Target sequence: MFFERHHTDDDLVNTISELLMDKTITLTERDLLSRAKQDLQNRKEASNVMHGLKNNLTPLAVRQELSPKLLSFYANLDRYYSRPGKWSYLNLFKR

Starting nanobody sequence: QVQLQESGGGLVQAGSSLRLACAATGSISSINNTGWYRQAPGKQRGMVAIISNEGTTIYADSVKGRFTISRDNAKNTVYLQMNSLKPEDTATYYCHALRRTTTEGEVDRYDYWGQGTQVTVSS

Predicted starting complex, target first:
Amino acid sequence: MFFERHHTDDDLVNTISELLMDKTITLTERDLLSRAKQDLQNRKEASNVMHGLKNNLTPLAVRQELSPKLLSFYANLDRYYSRPGKWSYLNLFKR
Amino acid sequence: QVQLQESGGGLVQAGSSLRLACAATGSISSINNTGWYRQAPGKQRGMVAIISNEGTTIYADSVKGRFTISRDNAKNTVYLQMNSLKPEDTATYYCHALRRTTTEGEVDRYDYWGQGTQVTVSS
């Protein structure tokens, strides 16, 4: 059994990196995603990083300023940070 | 050019349900998002629900679990199913459509609004 927390952080970085490859995202979206990616790569706590990213994206979502892929990512953000404890030490067991 | 026509508003008692419809005509193939906003007297217009052309949905916290936005592409109509209505839901409800294009990070945005439909929830 491998460490799921490290693997989960890599998955977050990969997801954000894929969004950053989309040339249609705005400069504001790119800045927010790049900061979150850098924070994850600097080993900051993933749940805090993703919570902060959600807070920064929320005004854009409400005003419909998010690109389509960012809106989809935003709509699923709770799935990324609401599960880290579950993955951290429940990987060997069911909930 | 996009034209939006709302329907389905009315006066109901608290706890009741209503279904709003927003029918779109015109150059609708270029619409990225459609949504519902509401404005009570003396308040600013606020977001209620948004649905993207890919089916992604977003809701205001105050309506999550009670309201459902959906789209019927065959009728070019977006619906807002409103359950468990509360007096606080009383407002004029507006349909909104967004056409959005992005070129090298530059965003062009066109907003289209319906005329509004009144929802009144009595206690």

The target is a bacteriocin immunity protein from Streptococcus gallolyticus. The site comprises its helical residues A61, V62, R63, P68, L71, S72, Y74 and A75 and its loop residues K23, T24, T26 and Q64 through S67. Numbering runs sequentially along each chain, without an antibody numbering scheme.

In the starting design, binder residues N33, Y37, H96 and R109 all hydrogen-bond to target Q64, and binder I50 rests against it. Binder Y37 and R109 also bond to the backbone of target V62 and R63, respectively. Elsewhere, binder M47 meets target V62, binder T56 and I58 cover the patch around target L71, and binder R100 and V107 reach target S67 and T26.

All structures and outcomes here come from comparing computed models of the interface, and none is measured. Each candidate edits the nanobody and is compared with the reference, the best design so far, which is initially the starting design.

## Candidate 1

Q: What does N to D at position 33, in CDR1, do?

A: The candidate scores below the reference and is dropped. Binder N33 hydrogen-bonds to target Q64, while the D33 design has no reliable pose. Aspartate is similar in size but charged and unable to donate a hydrogen bond, and either difference may suit this neutral partner poorly.

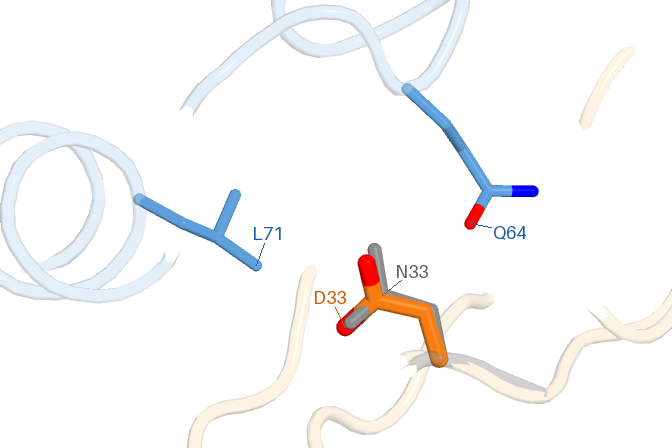
N to D at position 33, overlaid on the reference pose near Q64 and L71, with the old side chain gray, the new one orange and target residues blue. Each close-up shows one of several predicted models, with close polar atoms joined by dashes; the discussion ignores those that don't recur across predictions.

## Candidate 2

Q: How does T to I at position 57, in CDR2, fare?

A: It scores above the reference and takes its place. Both threonine and isoleucine only graze target A75, so the contacts do not explain the gain. Isoleucine keeps threonine's branched shape while replacing its hydroxyl with hydrocarbon, and any benefit may be indirect.

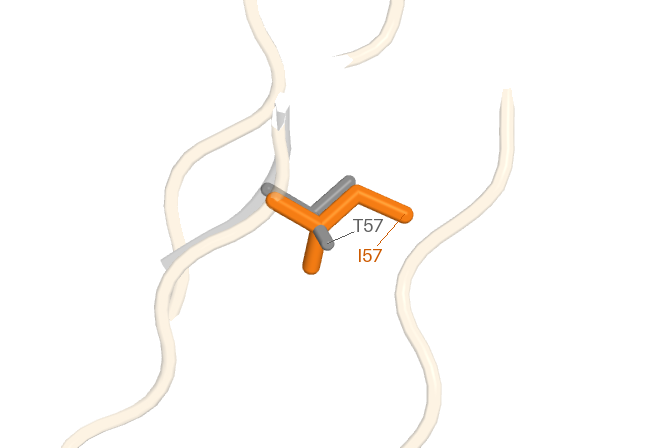
T to I at position 57, with no target residue close enough to draw.

## Candidate 3

Q: What follows from I to Y at position 50, in CDR2?

A: The result is far below the reference, which stands. Binder I50 lies against target Q64, and with tyrosine there the nanobody cannot be placed with confidence. A larger, rigid ring may be hard to accommodate in this particular design.

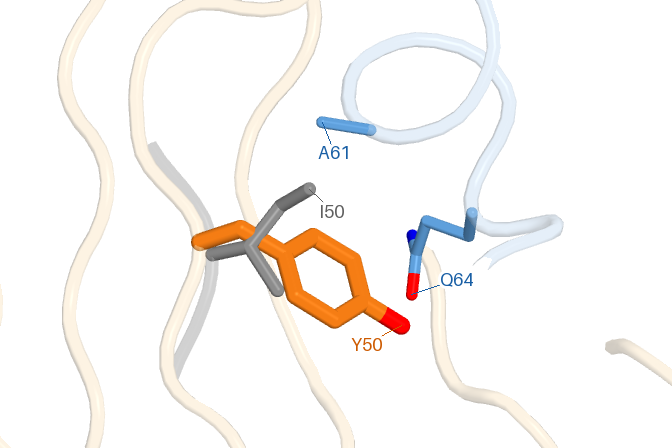
I to Y at position 50, overlaid on the reference pose near target A61 and Q64.

## Candidate 4

Q: What happens when I to F at position 31, in CDR1, accompanies I to Y at position 50?

A: The pair scores above the reference, and both edits carry forward. Binder Y50 keeps isoleucine's contact with target Q64, extends to L71 and hydrogen-bonds to the backbone of A61. Tyrosine plausibly suits this spot because it combines a flat packing surface with a polar tip.

Yet only F31 separates this candidate from the previous one, and position 31 has no lasting target contact before or after. The contacts leave its influence unexplained, so the gain belongs to the combination.

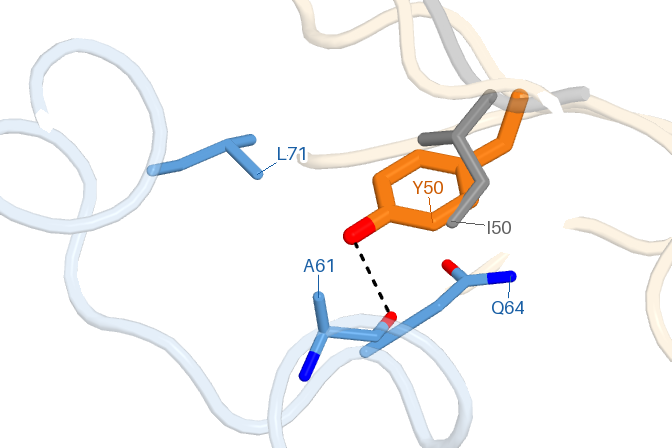
I to Y at position 50, with target A61, Q64 and L71.

## Candidate 5

Q: How do Y to K at position 50 and S to L at position 52, both in CDR2, compare with the reference?

A: They score far below it and are discarded. Binder Y50 engages target A61, Q64 and L71, and binder S52 just brushes L71, but the edited design has no dependable pose. Lysine trades the ring for a flexible, charged chain and leucine adds bulk, so either could be responsible.

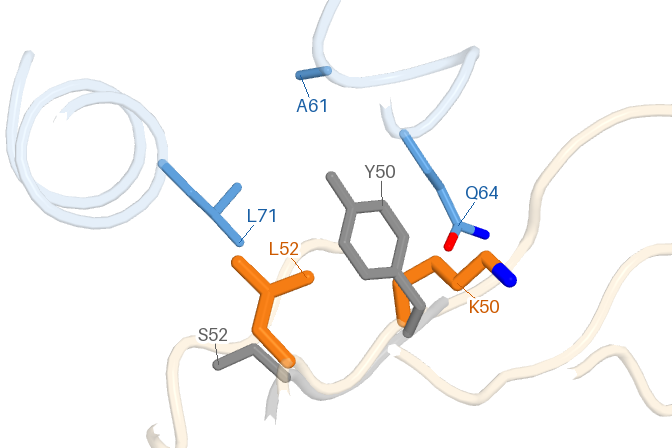
Y to K at position 50 and S to L at position 52, overlaid on the reference pose near target A61, Q64 and L71.

## Candidate 6

Q: What is the effect of T to D at position 102, in CDR3?

A: This edit puts the design far below the reference and is not kept. Binder T102 sits against target T24, whereas D102 leaves the pose uncertain. Aspartate lacks threonine's methyl group and brings a charge that prefers water, which may spoil this small contact.

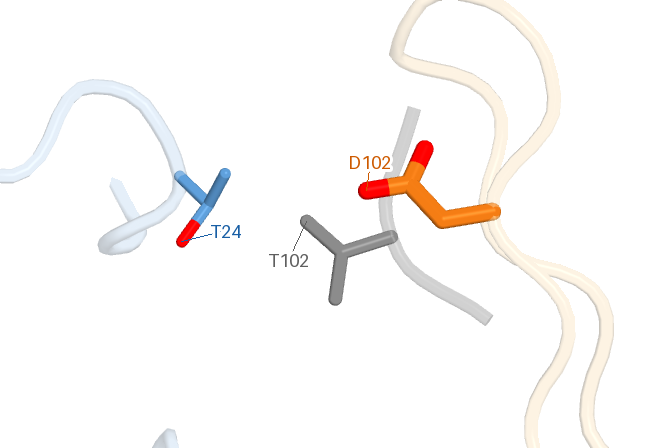
T to D at position 102, overlaid on the reference pose near target T24.

## Candidate 7

Q: Where do N to L at position 33 and Y to E at position 50 leave the design?

A: They leave it far below the reference, which is retained. Both original binder residues contact target Q64, and no convincing pose emerges without them. Leucine cannot make asparagine's hydrogen bond, and glutamate puts a charge where the ring meets target L71. Their separate costs are unknown.

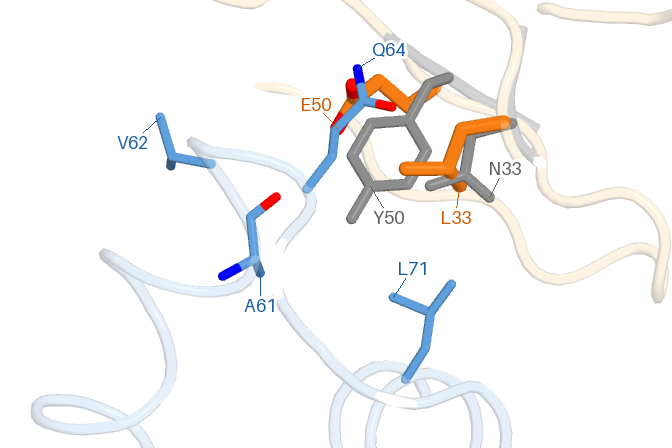
Y to E at position 50 and N to L at position 33, overlaid on the reference pose near target A61, V62, Q64 and L71.

## Candidate 8

Q: How does Y to N at position 50 fare alongside L to V at position 98, in CDR3?

A: The candidate scores far below the reference and is set aside. Binder Y50 and L98 both press against target Q64, while the new design's placement is unreliable. Both replacements are shorter, so together they may leave Q64 poorly enclosed.

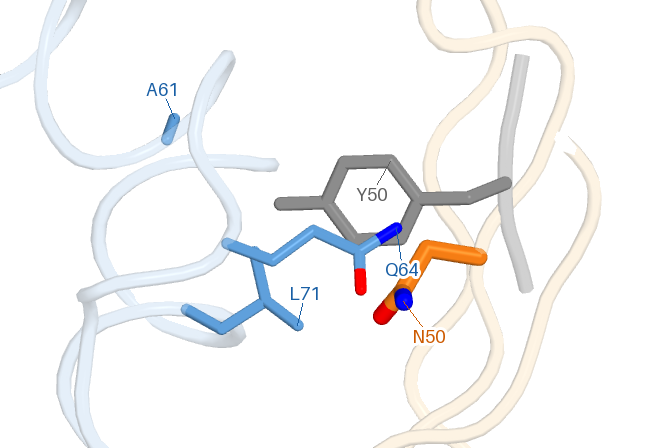
Y to N at position 50, with target A61, Q64 and L71.

## Candidate 9

Q: What comes of Y to W at position 50 with L to F at position 98?

A: This pair lands far below the reference, and neither edit stays. The same two binder contacts with target Q64 give way to an uncertain pose. Both side chains grow this time, which may crowd Q64, and tryptophan lacks the hydroxyl that presumably bonds to target A61. With candidate 8, this suggests that the space around Q64 is sensitive to shape.

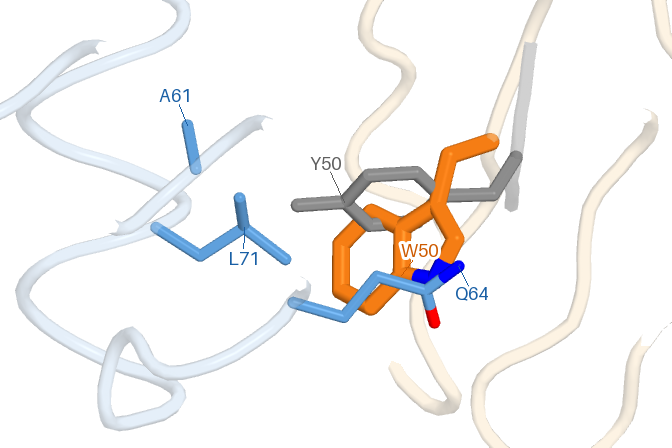
Y to W at position 50, overlaid on the reference pose near target A61, Q64 and L71.

## Candidate 10

Q: What do N to T at position 32, in CDR1, and T to V at position 56, in CDR2, do together?

A: They score far above the reference, and this design becomes the new one. Binder T56 packs against target L71, and V56 adds S72. Valine has nearly the same shape, with a methyl in place of the hydroxyl, which should suit a leucine neighbour.

Position 32 makes no consistent target contact in either form, but neither edit is tested alone, so the credit cannot be divided. Elsewhere, binder R100 picks up a contact with target S67 and binder I58 loses one with A75, suggesting a small shift in the fit.

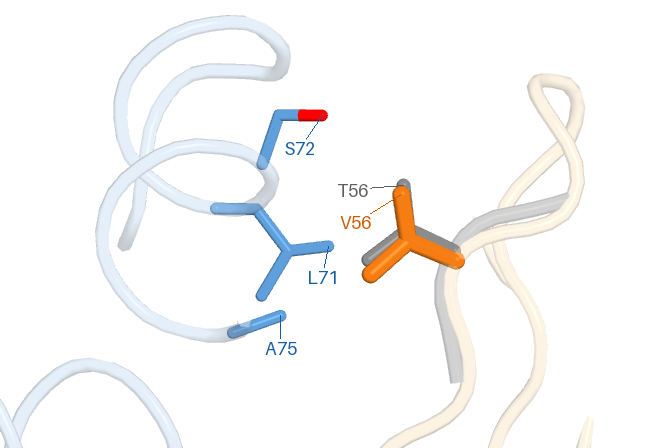
T to V at position 56, with target L71, S72 and A75.

## Candidate 11

Q: How do I to T at position 58, in CDR2, and G to D at position 105, in CDR3, fare?

A: The design falls far below the reference and goes no further. Binder I58 covers target L71 and Y74, and binder G105 skims K23, but the candidate has no trustworthy pose. Threonine offers that hydrophobic patch less nonpolar surface. Aspartate might attract K23, though replacing glycine could also strain the loop.

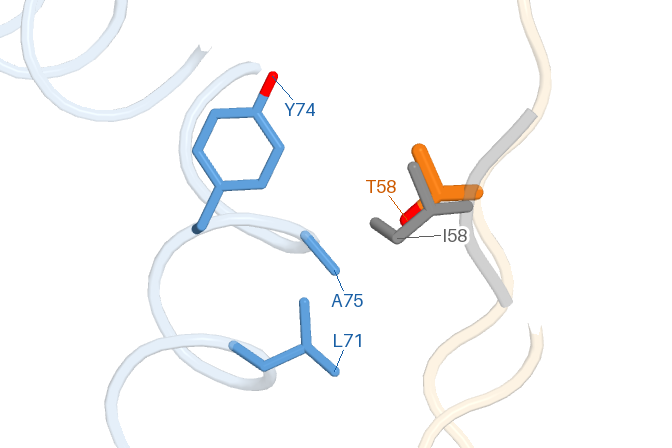
I to T at position 58, overlaid on the reference pose near target L71, Y74 and A75.

## Candidate 12

Q: What is the outcome of S to E at position 52 with L to E at position 98?

A: It scores far below the reference, so both edits are dropped. In the current reference, binder S52 and L98 only lightly touch target L71 and Q64, respectively. With two glutamates the pose is in doubt, perhaps because neither of those uncharged neighbours can compensate for a partly buried charge.

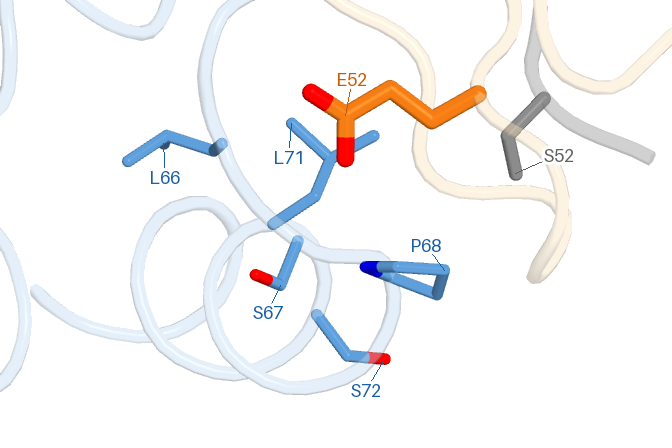
S to E at position 52, overlaid on the reference pose near target L66, S67, P68, L71 and S72.

## Candidate 13

Q: What does V to L at position 56 do?

A: Leucine scores far below the reference, and valine remains. Binder V56 fits against target L71 and S72, while L56 yields no reliable placement. Threonine and valine both branch next to the backbone, whereas leucine branches farther out and reaches farther. Compact shape therefore seems to matter here as well as hydrophobicity.

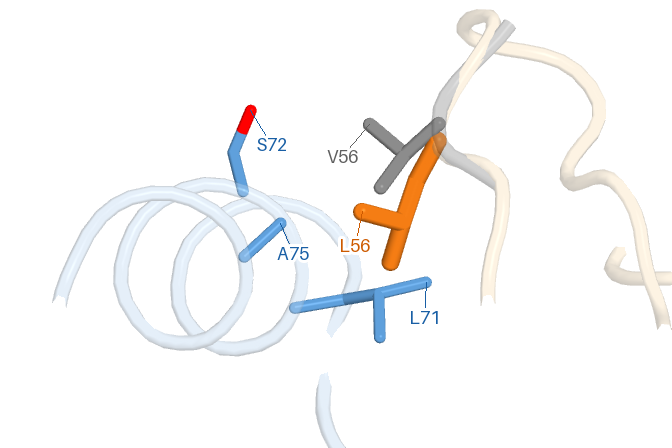
V to L at position 56, overlaid on the reference pose near target L71, S72 and A75.

## Candidate 14

Q: How does S to L at position 52 fare on its own?

A: It comes in far below the reference and is not adopted. Serine's glancing contact with target L71 gives way to an unsettled pose. Leucine is costly even without the lysine of candidate 5, and glutamate also appears in a lower-scoring pair, so there may be room for only a small side chain.

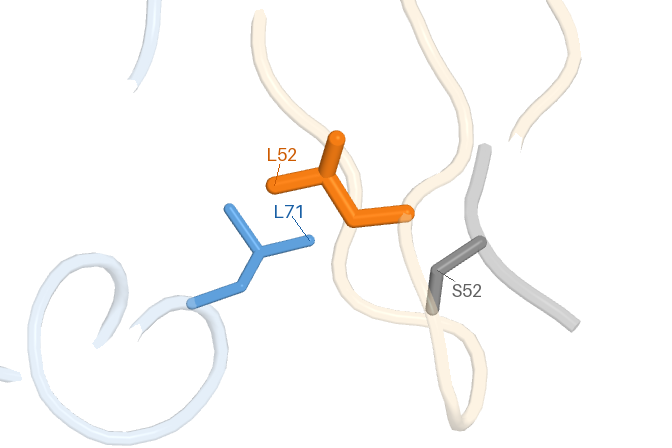
S to L at position 52, overlaid on the reference pose near target L71.

## Candidate 15

Q: What results from N to Q at position 33 and G to Y at position 105?

A: The two score far below the reference, which holds. Binder Q33 preserves the hydrogen bond to target Q64, and binder Y105 loses glycine's faint contact with K23 without gaining a stable one. These modest differences do not explain so large a drop, and keeping a hydrogen bond evidently does not guarantee keeping the score.

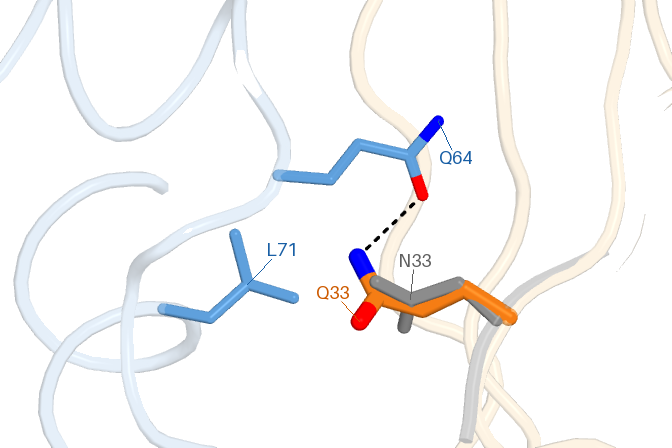
N to Q at position 33, with target Q64 and L71.

## Candidate 16

Q: How do Y to A at position 50 and V to R at position 107, in CDR3, compare with the reference?

A: Together they score far below it and are left behind. Binder Y50 spans target A61, Q64 and L71, while binder V107 now only grazes T26. The edited nanobody has no secure pose. Removing the ring probably leaves a gap, although the long, charged arginine may also contribute.

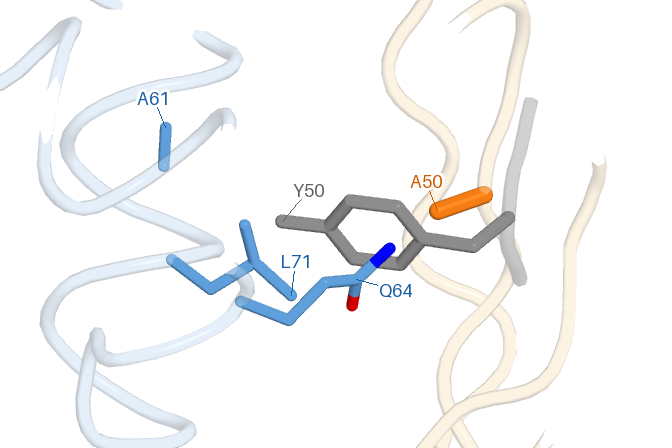
Y to A at position 50, with target A61, Q64 and L71.

## Candidate 17

Q: What happens with L to Y at position 98 and V to T at position 107?

A: The candidate sits far below the reference and is discarded. The original binder residues make only marginal contacts, with target Q64 and T26, yet the new pose is unreliable. Tyrosine may crowd Q64, and threonine makes position 107 more polar, but the pairing hides which matters.

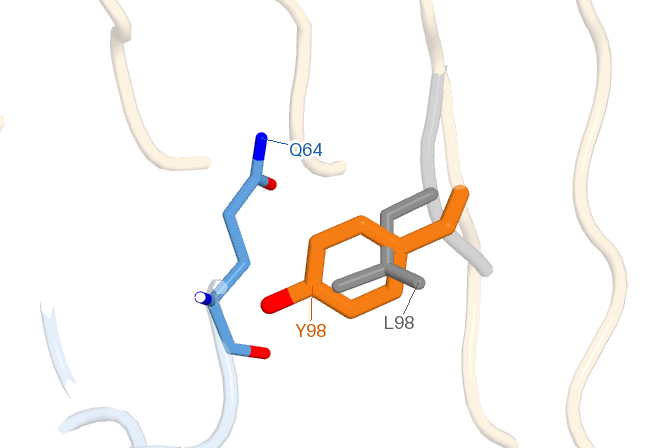
L to Y at position 98, overlaid on the reference pose near target Q64.

## Candidate 18

Q: What is the effect of R to N at position 109, in CDR3?

A: Asparagine takes the design far below the reference, so arginine stays. Binder R109 hydrogen-bonds to the backbone of target R63 and Q64, and N109 gives no well-defined pose. Arginine carries several hydrogen-bond donors on a long side chain, and asparagine is probably too short to substitute.

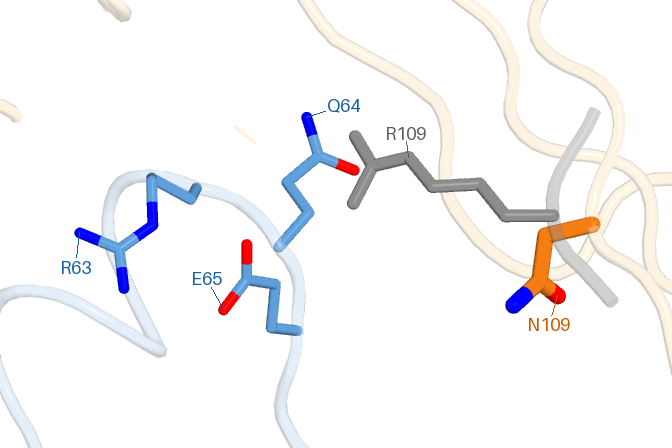
R to N at position 109, overlaid on the reference pose near target R63, Q64 and E65.

## Candidate 19

Q: How do Y to W at position 50 and I to H at position 58 fare?

A: They score far below the reference, which is unchanged. Binder Y50 and I58 share target L71, with I58 also covering Y74, and the new pair cannot be positioned confidently. Tryptophan adds bulk and histidine brings polarity to a hydrophobic patch, so either may disturb the fit.

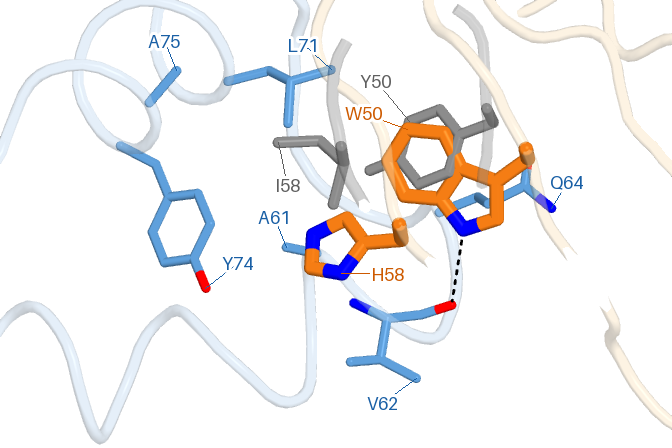
Y to W at position 50 and I to H at position 58, with target A61, V62, Q64, L71, Y74 and A75.

## The resulting design

The best design is candidate 10, which scores far above the start and has a confidently predicted interface. It carries I to F at position 31, N to T at position 32, I to Y at position 50, T to V at position 56 and T to I at position 57.

Final nanobody sequence: QVQLQESGGGLVQAGSSLRLACAATGSISSFTNTGWYRQAPGKQRGMVAYISNEGVIIYADSVKGRFTISRDNAKNTVYLQMNSLKPEDTATYYCHALRRTTTEGEVDRYDYWGQGTQVTVSS

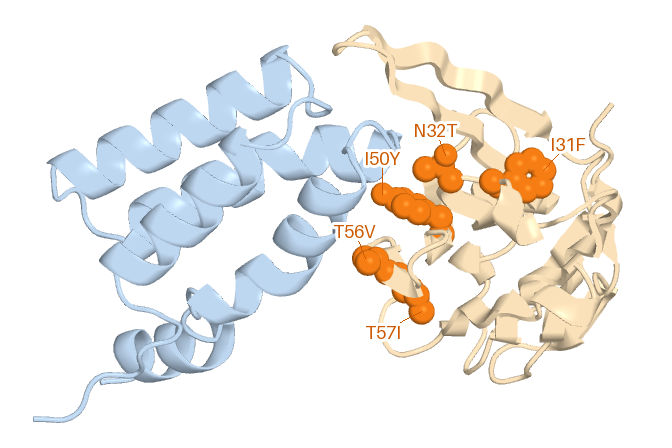
The whole final complex, with the target pale blue, the binder pale orange and side chains that differ from the start as orange spheres.

## What this target wants

Around target Q64, the predictions favor neutral hydrogen-bonding partners, binder N33 and Y37, plus the long reach of binder R109 to the backbone of R63 and Q64. Binder Y50 links this polar region to target A61 and L71, but scores well only with F31 present.

Around target L71, S72 and Y74, they favor compact hydrophobic side chains, binder V56 and I58, with a small residue at position 52. Binder M47, R100 and T102 complete the interface against target V62, S67 and T24. Binder F31, T32 and I57 are worth retaining despite having little or no direct contact.

The predictions disfavor aspartate at binder positions 33 and 102, leucine at 52 and 56, and asparagine at 109. Every replacement of Y50, I58 or L98 also scores far lower, though always in a pair, so the evidence against each is less direct.